Student: The binder, an antibody Fv, covers a long loop and a helical patch on a PDZ domain-containing protein from Deinococcus malanensis.
The target sequence is: MGSESAVALPRTLAWQLYREHGGTGFEVERRGARRGGGFMVQTVTSNTPAEKAGLRWGDEIVEVNGQSVLHLSDAAMRLLLRGKVCTKLTVGVKRNGLARVQRITASRVLIRTP
The starting heavy and light chains are: VH: QVQLLESGAELARPGASVKLSCKASGYTFTDYIMQWVRQRPGQGLEWIGAIYPKDGRTRYSQKFKGKATLTADTSSSTASMQLSSLASEDSAVYYCARFEDEKSYWGQGTSVTVSS VL: DIQMTQSPSSLSASLGGKVTITCKANQDVEDLLAWYQHKPGKGPRLLIYYALLRASGISSRFSGSGSGRDYSFSISNLEPEDAATYYCLQGGGSQFTFGGGTKLEIK

Folding the sequences together gives this model.
Amino acid sequence: MGSESAVALPRTLAWQLYREHGGTGFEVERRGARRGGGFMVQTVTSNTPAEKAGLRWGDEIVEVNGQSVLHLSDAAMRLLLRGKVCTKLTVGVKRNGLARVQRITASRVLIRTP
Amino acid sequence: QVQLLESGAELARPGASVKLSCKASGYTFTDYIMQWVRQRPGQGLEWIGAIYPKDGRTRYSQKFKGKATLTADTSSSTASMQLSSLASEDSAVYYCARFEDEKSYWGQGTSVTVSS
Amino acid sequence: DIQMTQSPSSLSASLGGKVTITCKANQDVEDLLAWYQHKPGKGPRLLIYYALLRASGISSRFSGSGSGRDYSFSISNLEPEDAATYYCLQGGGSQFTFGGGTKLEIK
């Protein structure tokens, strides 16, 4: 079903079997049509670890946990941003007006998957 | 600190069944999927299936449906695999493993020998 | 089912050299592919996940690349302990599938 594939999480065994997924409360889209661009923060949900840690709309994520994500697939990126509740996620972002990559760390909290 | 300790070697006749066990320690057993892999002599690794101990849900490789049955006992933190209708091609080393996207923990392997 | 064709099945290389191993899937696995090292008597060791990322504690001598159906794995500056059998593992479908393996000998 086309509309269902558009909302489906990446298909790994882990996602098919686990019922609990941790996240930090933001959504991304890759900058540009090709790999090589970072992932642009599109939303940051109020009262989430991502907001409290200072992640902002328009940040371009270029690293996760110290490794470049510029060539990572969209599916792999979504899996990488999720994880076990209470584990930490560190993103390196390019932020408009700043010369250096900013490192932002947030703890994952429970995200219910319908 | 994570440890997966597998049961001892098995010798069986064709047509028999065996049950292999894997005792987990060093982590919360119910929080992670447990997987099973085999390696026949001179062959590569083959994925058998996985179980989520929290609720017992399983997934099997198509090749192993009907051959392998996975269970988990949360009170003893032990995952088990029963192999049924054994044949000579089932002689192999069988591993339990907890392999996630970024981390991997494996048992030491259990040898199963099927001989007539 | 997803099938992985890994090549070569074996290779030999000199200390300090570089080797490259490939895996090809019969369908797109969305880069959900790992590389494992396996030595006799030990459990397999995860080296690379999501095609590109190194597992915790893994040297930058190990690298992965590729996308879609075609993936490569390289070891640079070969050391004696790199002698092992290497496997790709795809996780993009409803089940995992290993490649056939590549036995690496250090001459």

Tutor: Numbering runs sequentially along each chain, and residues not marked heavy or light belong to the target. Structures and binding effects here are model predictions, so experiments could differ. Each round is compared with the parent sequence, the best design so far.

Student: True or false: threonine in place of heavy Asp55, with phenylalanine in place of heavy Arg57, strengthens binding.

Tutor: False; predicted binding weakens. In CDR-H2, heavy Asp55 gives up its salt bridge with Arg19. Heavy Phe57 meets Leu9 but cannot replace arginine's hydrogen bonds to the Gln16 and Leu17 backbone. Heavy Lys54 also loses its salt bridge with Glu20.

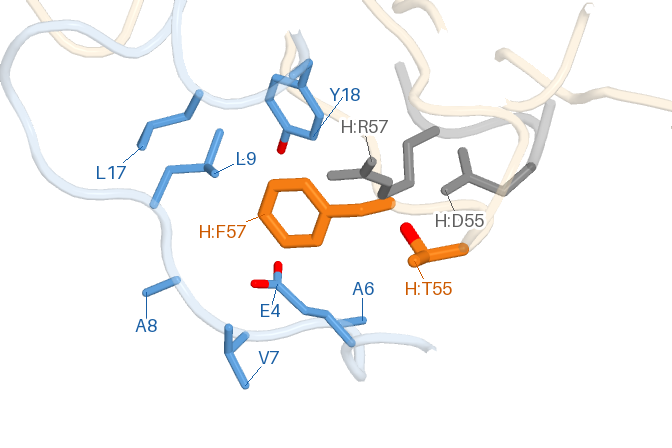
Heavy Thr55 and Phe57 with target Leu9, Leu17 and Tyr18; old side chains are gray, new ones orange and target residues blue. Only one of the repeated predictions is pictured each time, with dashes for its possible hydrogen bonds; some don't hold up in repeat predictions, and the text doesn't count them.

Student: Claim: lysine in place of heavy Arg57, with glutamate in place of light Asp31, makes a better binder. Agree?

Tutor: Disagree; it is predicted to bind worse. Heavy Lys57 stays positive but keeps no lasting contact. Light Glu31, in CDR-L1, still pairs with Arg35 but leaves Ser73. Either change could be responsible.

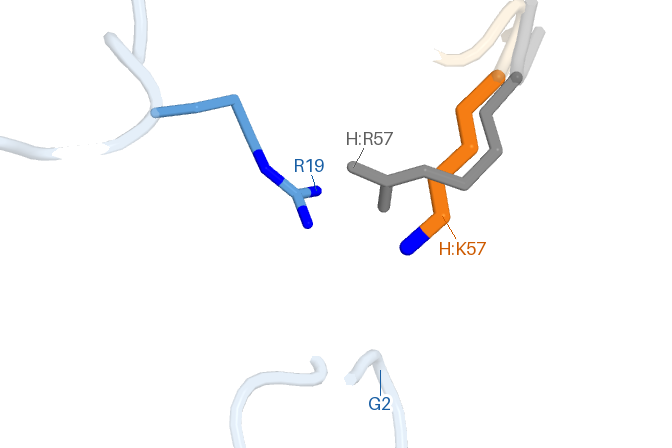
Heavy Lys57 with target Gly2 and Arg19, the old binder overlaid on the new pose.

Student: Does threonine in place of light Tyr50 compromise binding?

Tutor: Yes, severely, in the prediction. This CDR-L2 tyrosine lies against Ala76, Leu79 and Leu80 on the helix. Threonine is probably too short to cover that hydrophobic patch, and the binder can no longer be placed reliably.

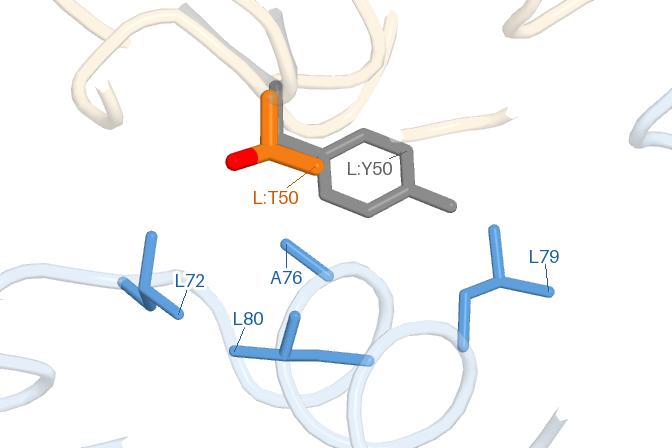
Light Thr50 with target Ala76, Leu79 and Leu80.

Student: True or false: phenylalanine in place of heavy Tyr52, with histidine in place of heavy Glu100, improves binding.

Tutor: False; modelled binding gets weaker. Lacking the hydroxyl, heavy Phe52 trades Leu17 and Tyr18 for Gln16. Heavy His100, in CDR-H3, rests against Tyr18, which glutamate only grazed. Their effects cannot be separated.

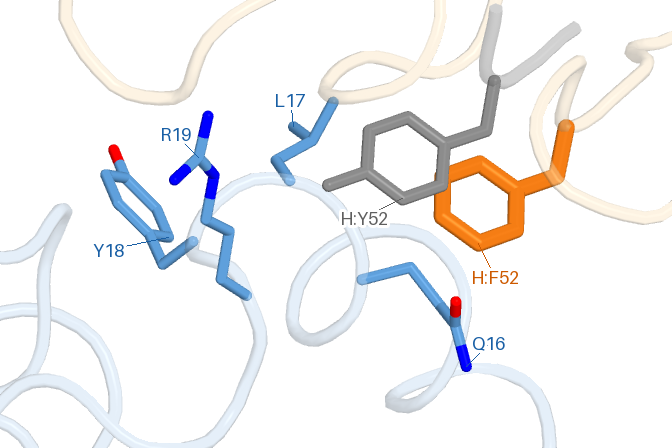
Heavy Phe52 with target Gln16, Leu17, Tyr18 and Arg19.

Student: Would you agree that glutamate in place of heavy Arg57 makes a better binder?

Tutor: I would; it is predicted to bind better, and becomes the parent sequence. Arginine's backbone hydrogen bonds go, and glutamate finds no consistent partner, but a positive charge beside Arg19 is now negative, which plausibly relieves repulsion. The binder also resettles: heavy Asp31 exchanges a backbone hydrogen bond to Lys84 for a salt bridge, and heavy Ile33 moves from Leu17 to Gln16 and Arg19.

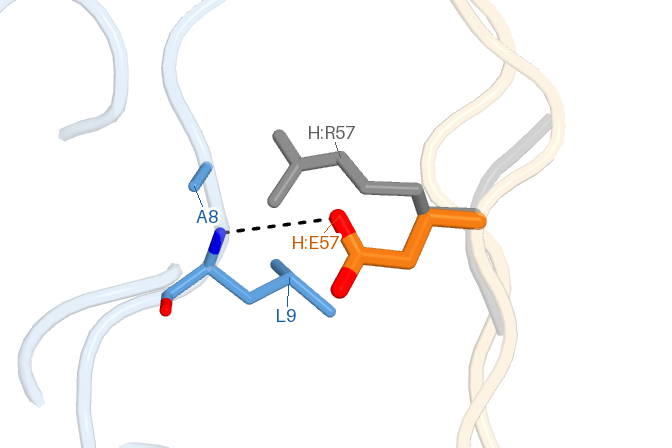
Heavy Glu57 with target Ala8 and Leu9, the old binder overlaid on the new pose.

Student: Does glycine in place of light Tyr50 hurt binding?

Tutor: Yes, predicted binding falls sharply. Glycine has no side chain to lay over Ala76, Leu79 and Leu80, and no dependable arrangement of the complex emerges.

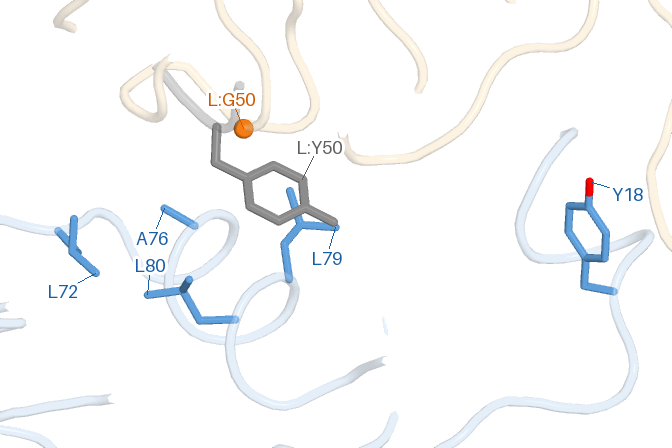
Light Gly50 with target Ala76, Leu79 and Leu80.

Student: True or false: phenylalanine in place of light Leu53 tightens binding.

Tutor: False; binding is expected to weaken. The ring keeps this CDR-L2 leucine's contacts with Gln67, Leu72 and Leu80, and adds Ser68 and Val69. Those contacts don't explain the decline, though the bulkier, flatter group may fit less comfortably.

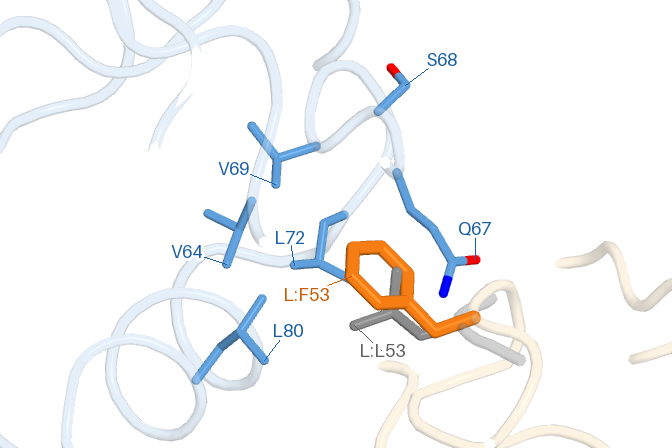
Light Phe53 with target Gln67, Ser68, Val69, Leu72 and Leu80.

Student: Suppose I claim that phenylalanine in place of heavy Tyr32, with threonine in place of light Leu53, binds better.

Tutor: I disagree; it is predicted to bind far worse. Heavy Phe32, in CDR-H1, keeps Lys84 and adds Arg11. Light Thr53 hydrogen-bonds to His71 but abandons Gln67, Leu72 and Leu80. The binder moves, and light Leu52 loses Leu72 too. Uncovering those leucines is a plausible cost, although neither change is isolated.

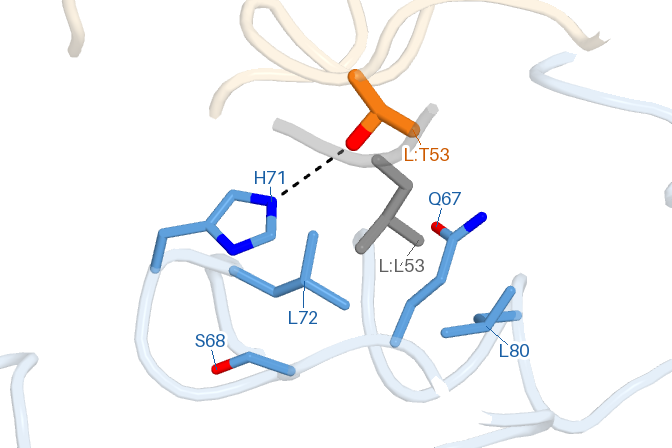
Light Thr53 with target Gln67, His71, Leu72 and Leu80.

Student: Is binding compromised by glutamate in place of light Tyr50?

Tutor: Yes, the predicted loss is large, and the binder's position becomes uncertain. Ala76, Leu79 and Leu80 suit a nonpolar ring and offer nothing to compensate a buried negative charge.

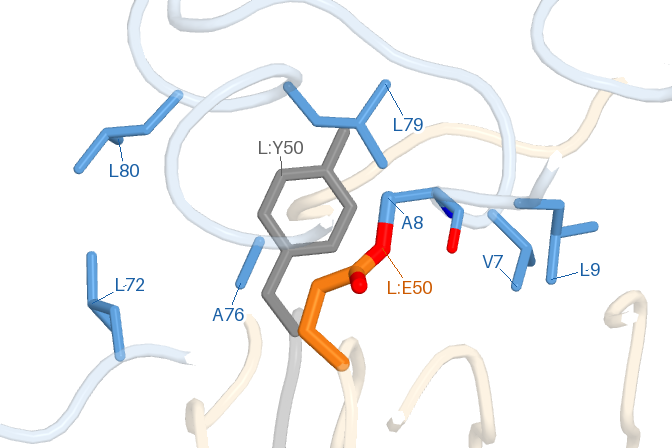
Light Glu50 with target Ala76, Leu79 and Leu80.

Student: True or false: valine in place of heavy Arg59 strengthens binding.

Tutor: False; computed binding is essentially unchanged, so the parent sequence stays. This CDR-H2 arginine hydrogen-bonds to the Pro10 backbone in the parent, whereas valine leans on Trp15. The polar and nonpolar contacts may be worth about the same.

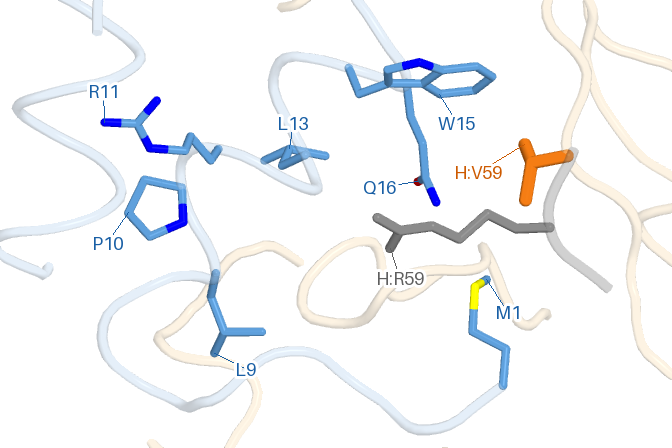
Heavy Val59 with target Pro10 and Trp15.

Student: Agree or disagree: glycine in place of light Tyr50, with leucine in place of light Gly91, gives a better binder.

Tutor: Disagree; predicted binding is much worse. Light Gly91, in CDR-L3, only skims Thr12 and Leu13 in the parent, and the variant is too uncertainly placed to show what leucine does. Removing the tyrosine is already very costly alone, and leucine does not rescue it.

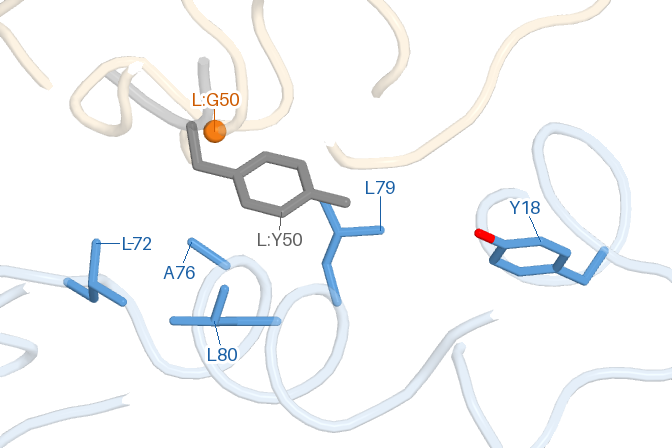
Light Gly50 with target Ala76, Leu79 and Leu80.

Student: Does glutamine in place of both heavy Asp55 and light Ser94 impair binding?

Tutor: Yes, according to the prediction. Heavy Asp55 is only just in reach of Arg19, and glutamine merely brushes Leu17 and Arg19. Light Gln94, in CDR-L3, grazes Leu13, where serine had no regular partner. Heavy Ile33 and Tyr52 both lose Arg19. Removing a negative charge near that arginine may contribute.

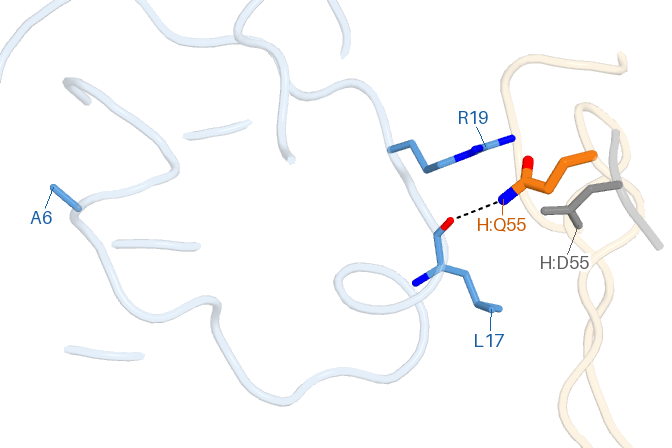
Heavy Gln55 with target Leu17 and Arg19.

Student: True or false: phenylalanine in place of light Ser94 improves binding.

Tutor: False; modelled binding declines. The serine has no persistent contact, and the ring only brushes Arg11 and Thr12. It seems to find no hydrophobic pocket, but the contacts give no clear reason for the loss.

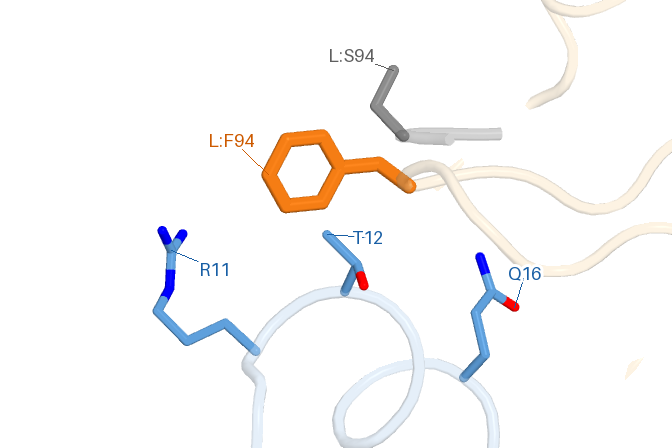
Light Phe94 with target Arg11, Thr12 and Gln16.

Student: Claim: asparagine in place of heavy Arg59, with tyrosine in place of light Gly92, makes a better binder.

Tutor: Agreed; it is predicted to bind better, and both changes enter the parent sequence. Heavy Asn59 drops the hydrogen bond to Pro10 without a stable replacement. Light Tyr92 sets its ring against Leu13, whereas glycine hardly reached Thr12. The binder repositions, bringing heavy Ile33 and Phe99 onto Leu17 and taking light Phe96 off Leu13. The new hydrophobic contacts may help, but neither change can be credited alone.

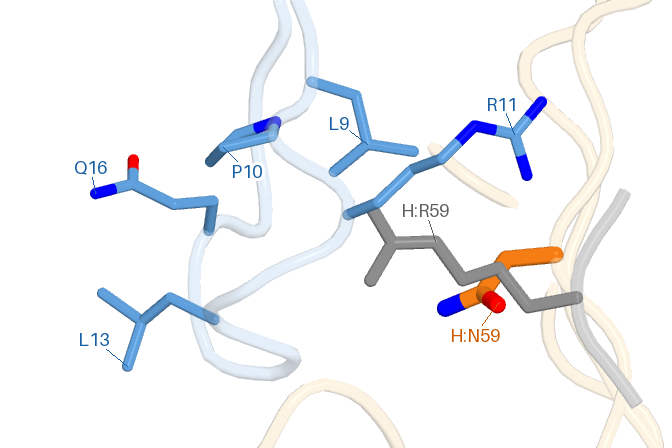
Heavy Asn59 with target Pro10, Arg11, Leu13 and Gln16.

Student: Does glycine in place of light Ser94 compromise binding?

Tutor: Yes, predicted binding weakens. In this parent the serine rests against Thr12, and glycine loses that contact. Light Gly91's backbone hydrogen bonds with Ala14 and Trp15 also disappear, as does heavy Phe99's contact with Leu17. Perhaps glycine makes CDR-L3 too flexible.

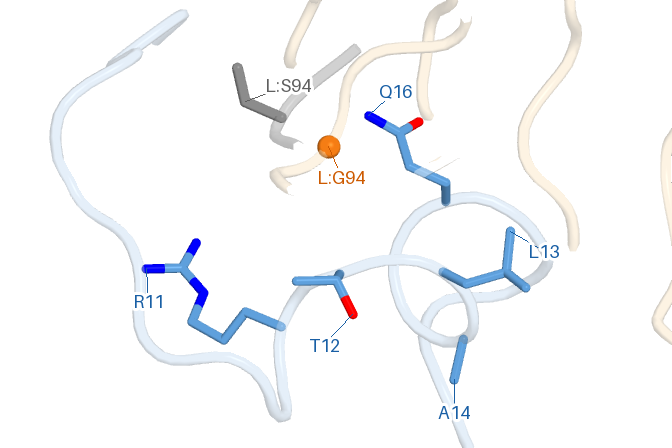
Light Gly94 with target Thr12, Leu13 and Ala14.

Student: Which design comes out best overall?

Tutor: The one carrying heavy Glu57, heavy Asn59 and light Tyr92. It is predicted to bind better than the start, with moderate confidence in its interface.
Its sequence is: VH: QVQLLESGAELARPGASVKLSCKASGYTFTDYIMQWVRQRPGQGLEWIGAIYPKDGETNYSQKFKGKATLTADTSSSTASMQLSSLASEDSAVYYCARFEDEKSYWGQGTSVTVSS VL: DIQMTQSPSSLSASLGGKVTITCKANQDVEDLLAWYQHKPGKGPRLLIYYALLRASGISSRFSGSGSGRDYSFSISNLEPEDAATYYCLQGYGSQFTFGGGTKLEIK

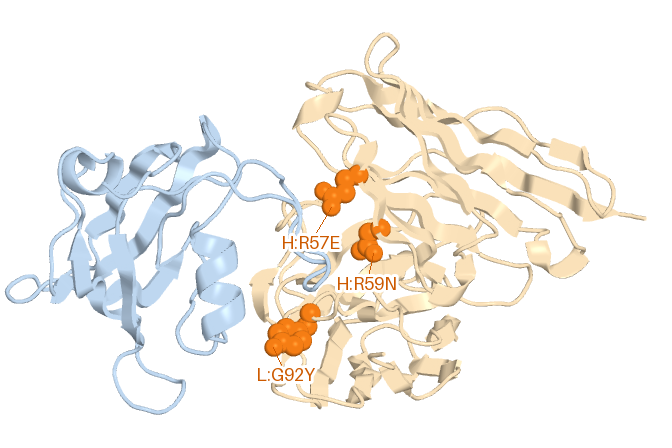
The final complex, with the target pale blue, the binder pale orange and side chains that differ from the start as orange spheres.

Student: So what does this target want from a binder?

Tutor: Most clearly, the predictions favor a broad hydrophobic side chain over Ala76, Leu79 and Leu80. Light Tyr50 supplies it and, in the final design, also meets Trp15. Beside it, they favor leucine at light position 53, covering Leu72 and Leu80.

Along the target's loop, the favored design puts light Tyr92 on Leu13 and heavy Ile33 and Phe99 on Leu17. Light Gly91 and Gly93 pair backbone to backbone with the Ala14–Trp15 stretch, and small, polar light Ser94 sits against Thr12.

Around these, it has complementary charges. Heavy Glu57 ends up salt-bridged to Arg19, heavy Lys54 to Glu20, heavy Asp31 to Lys84 and light Asp31 to Arg35.

The predictions argue against small or charged residues at light position 50, phenylalanine at light positions 53 or 94, glycine at light position 94, and a positive charge at heavy position 57, beside Arg19.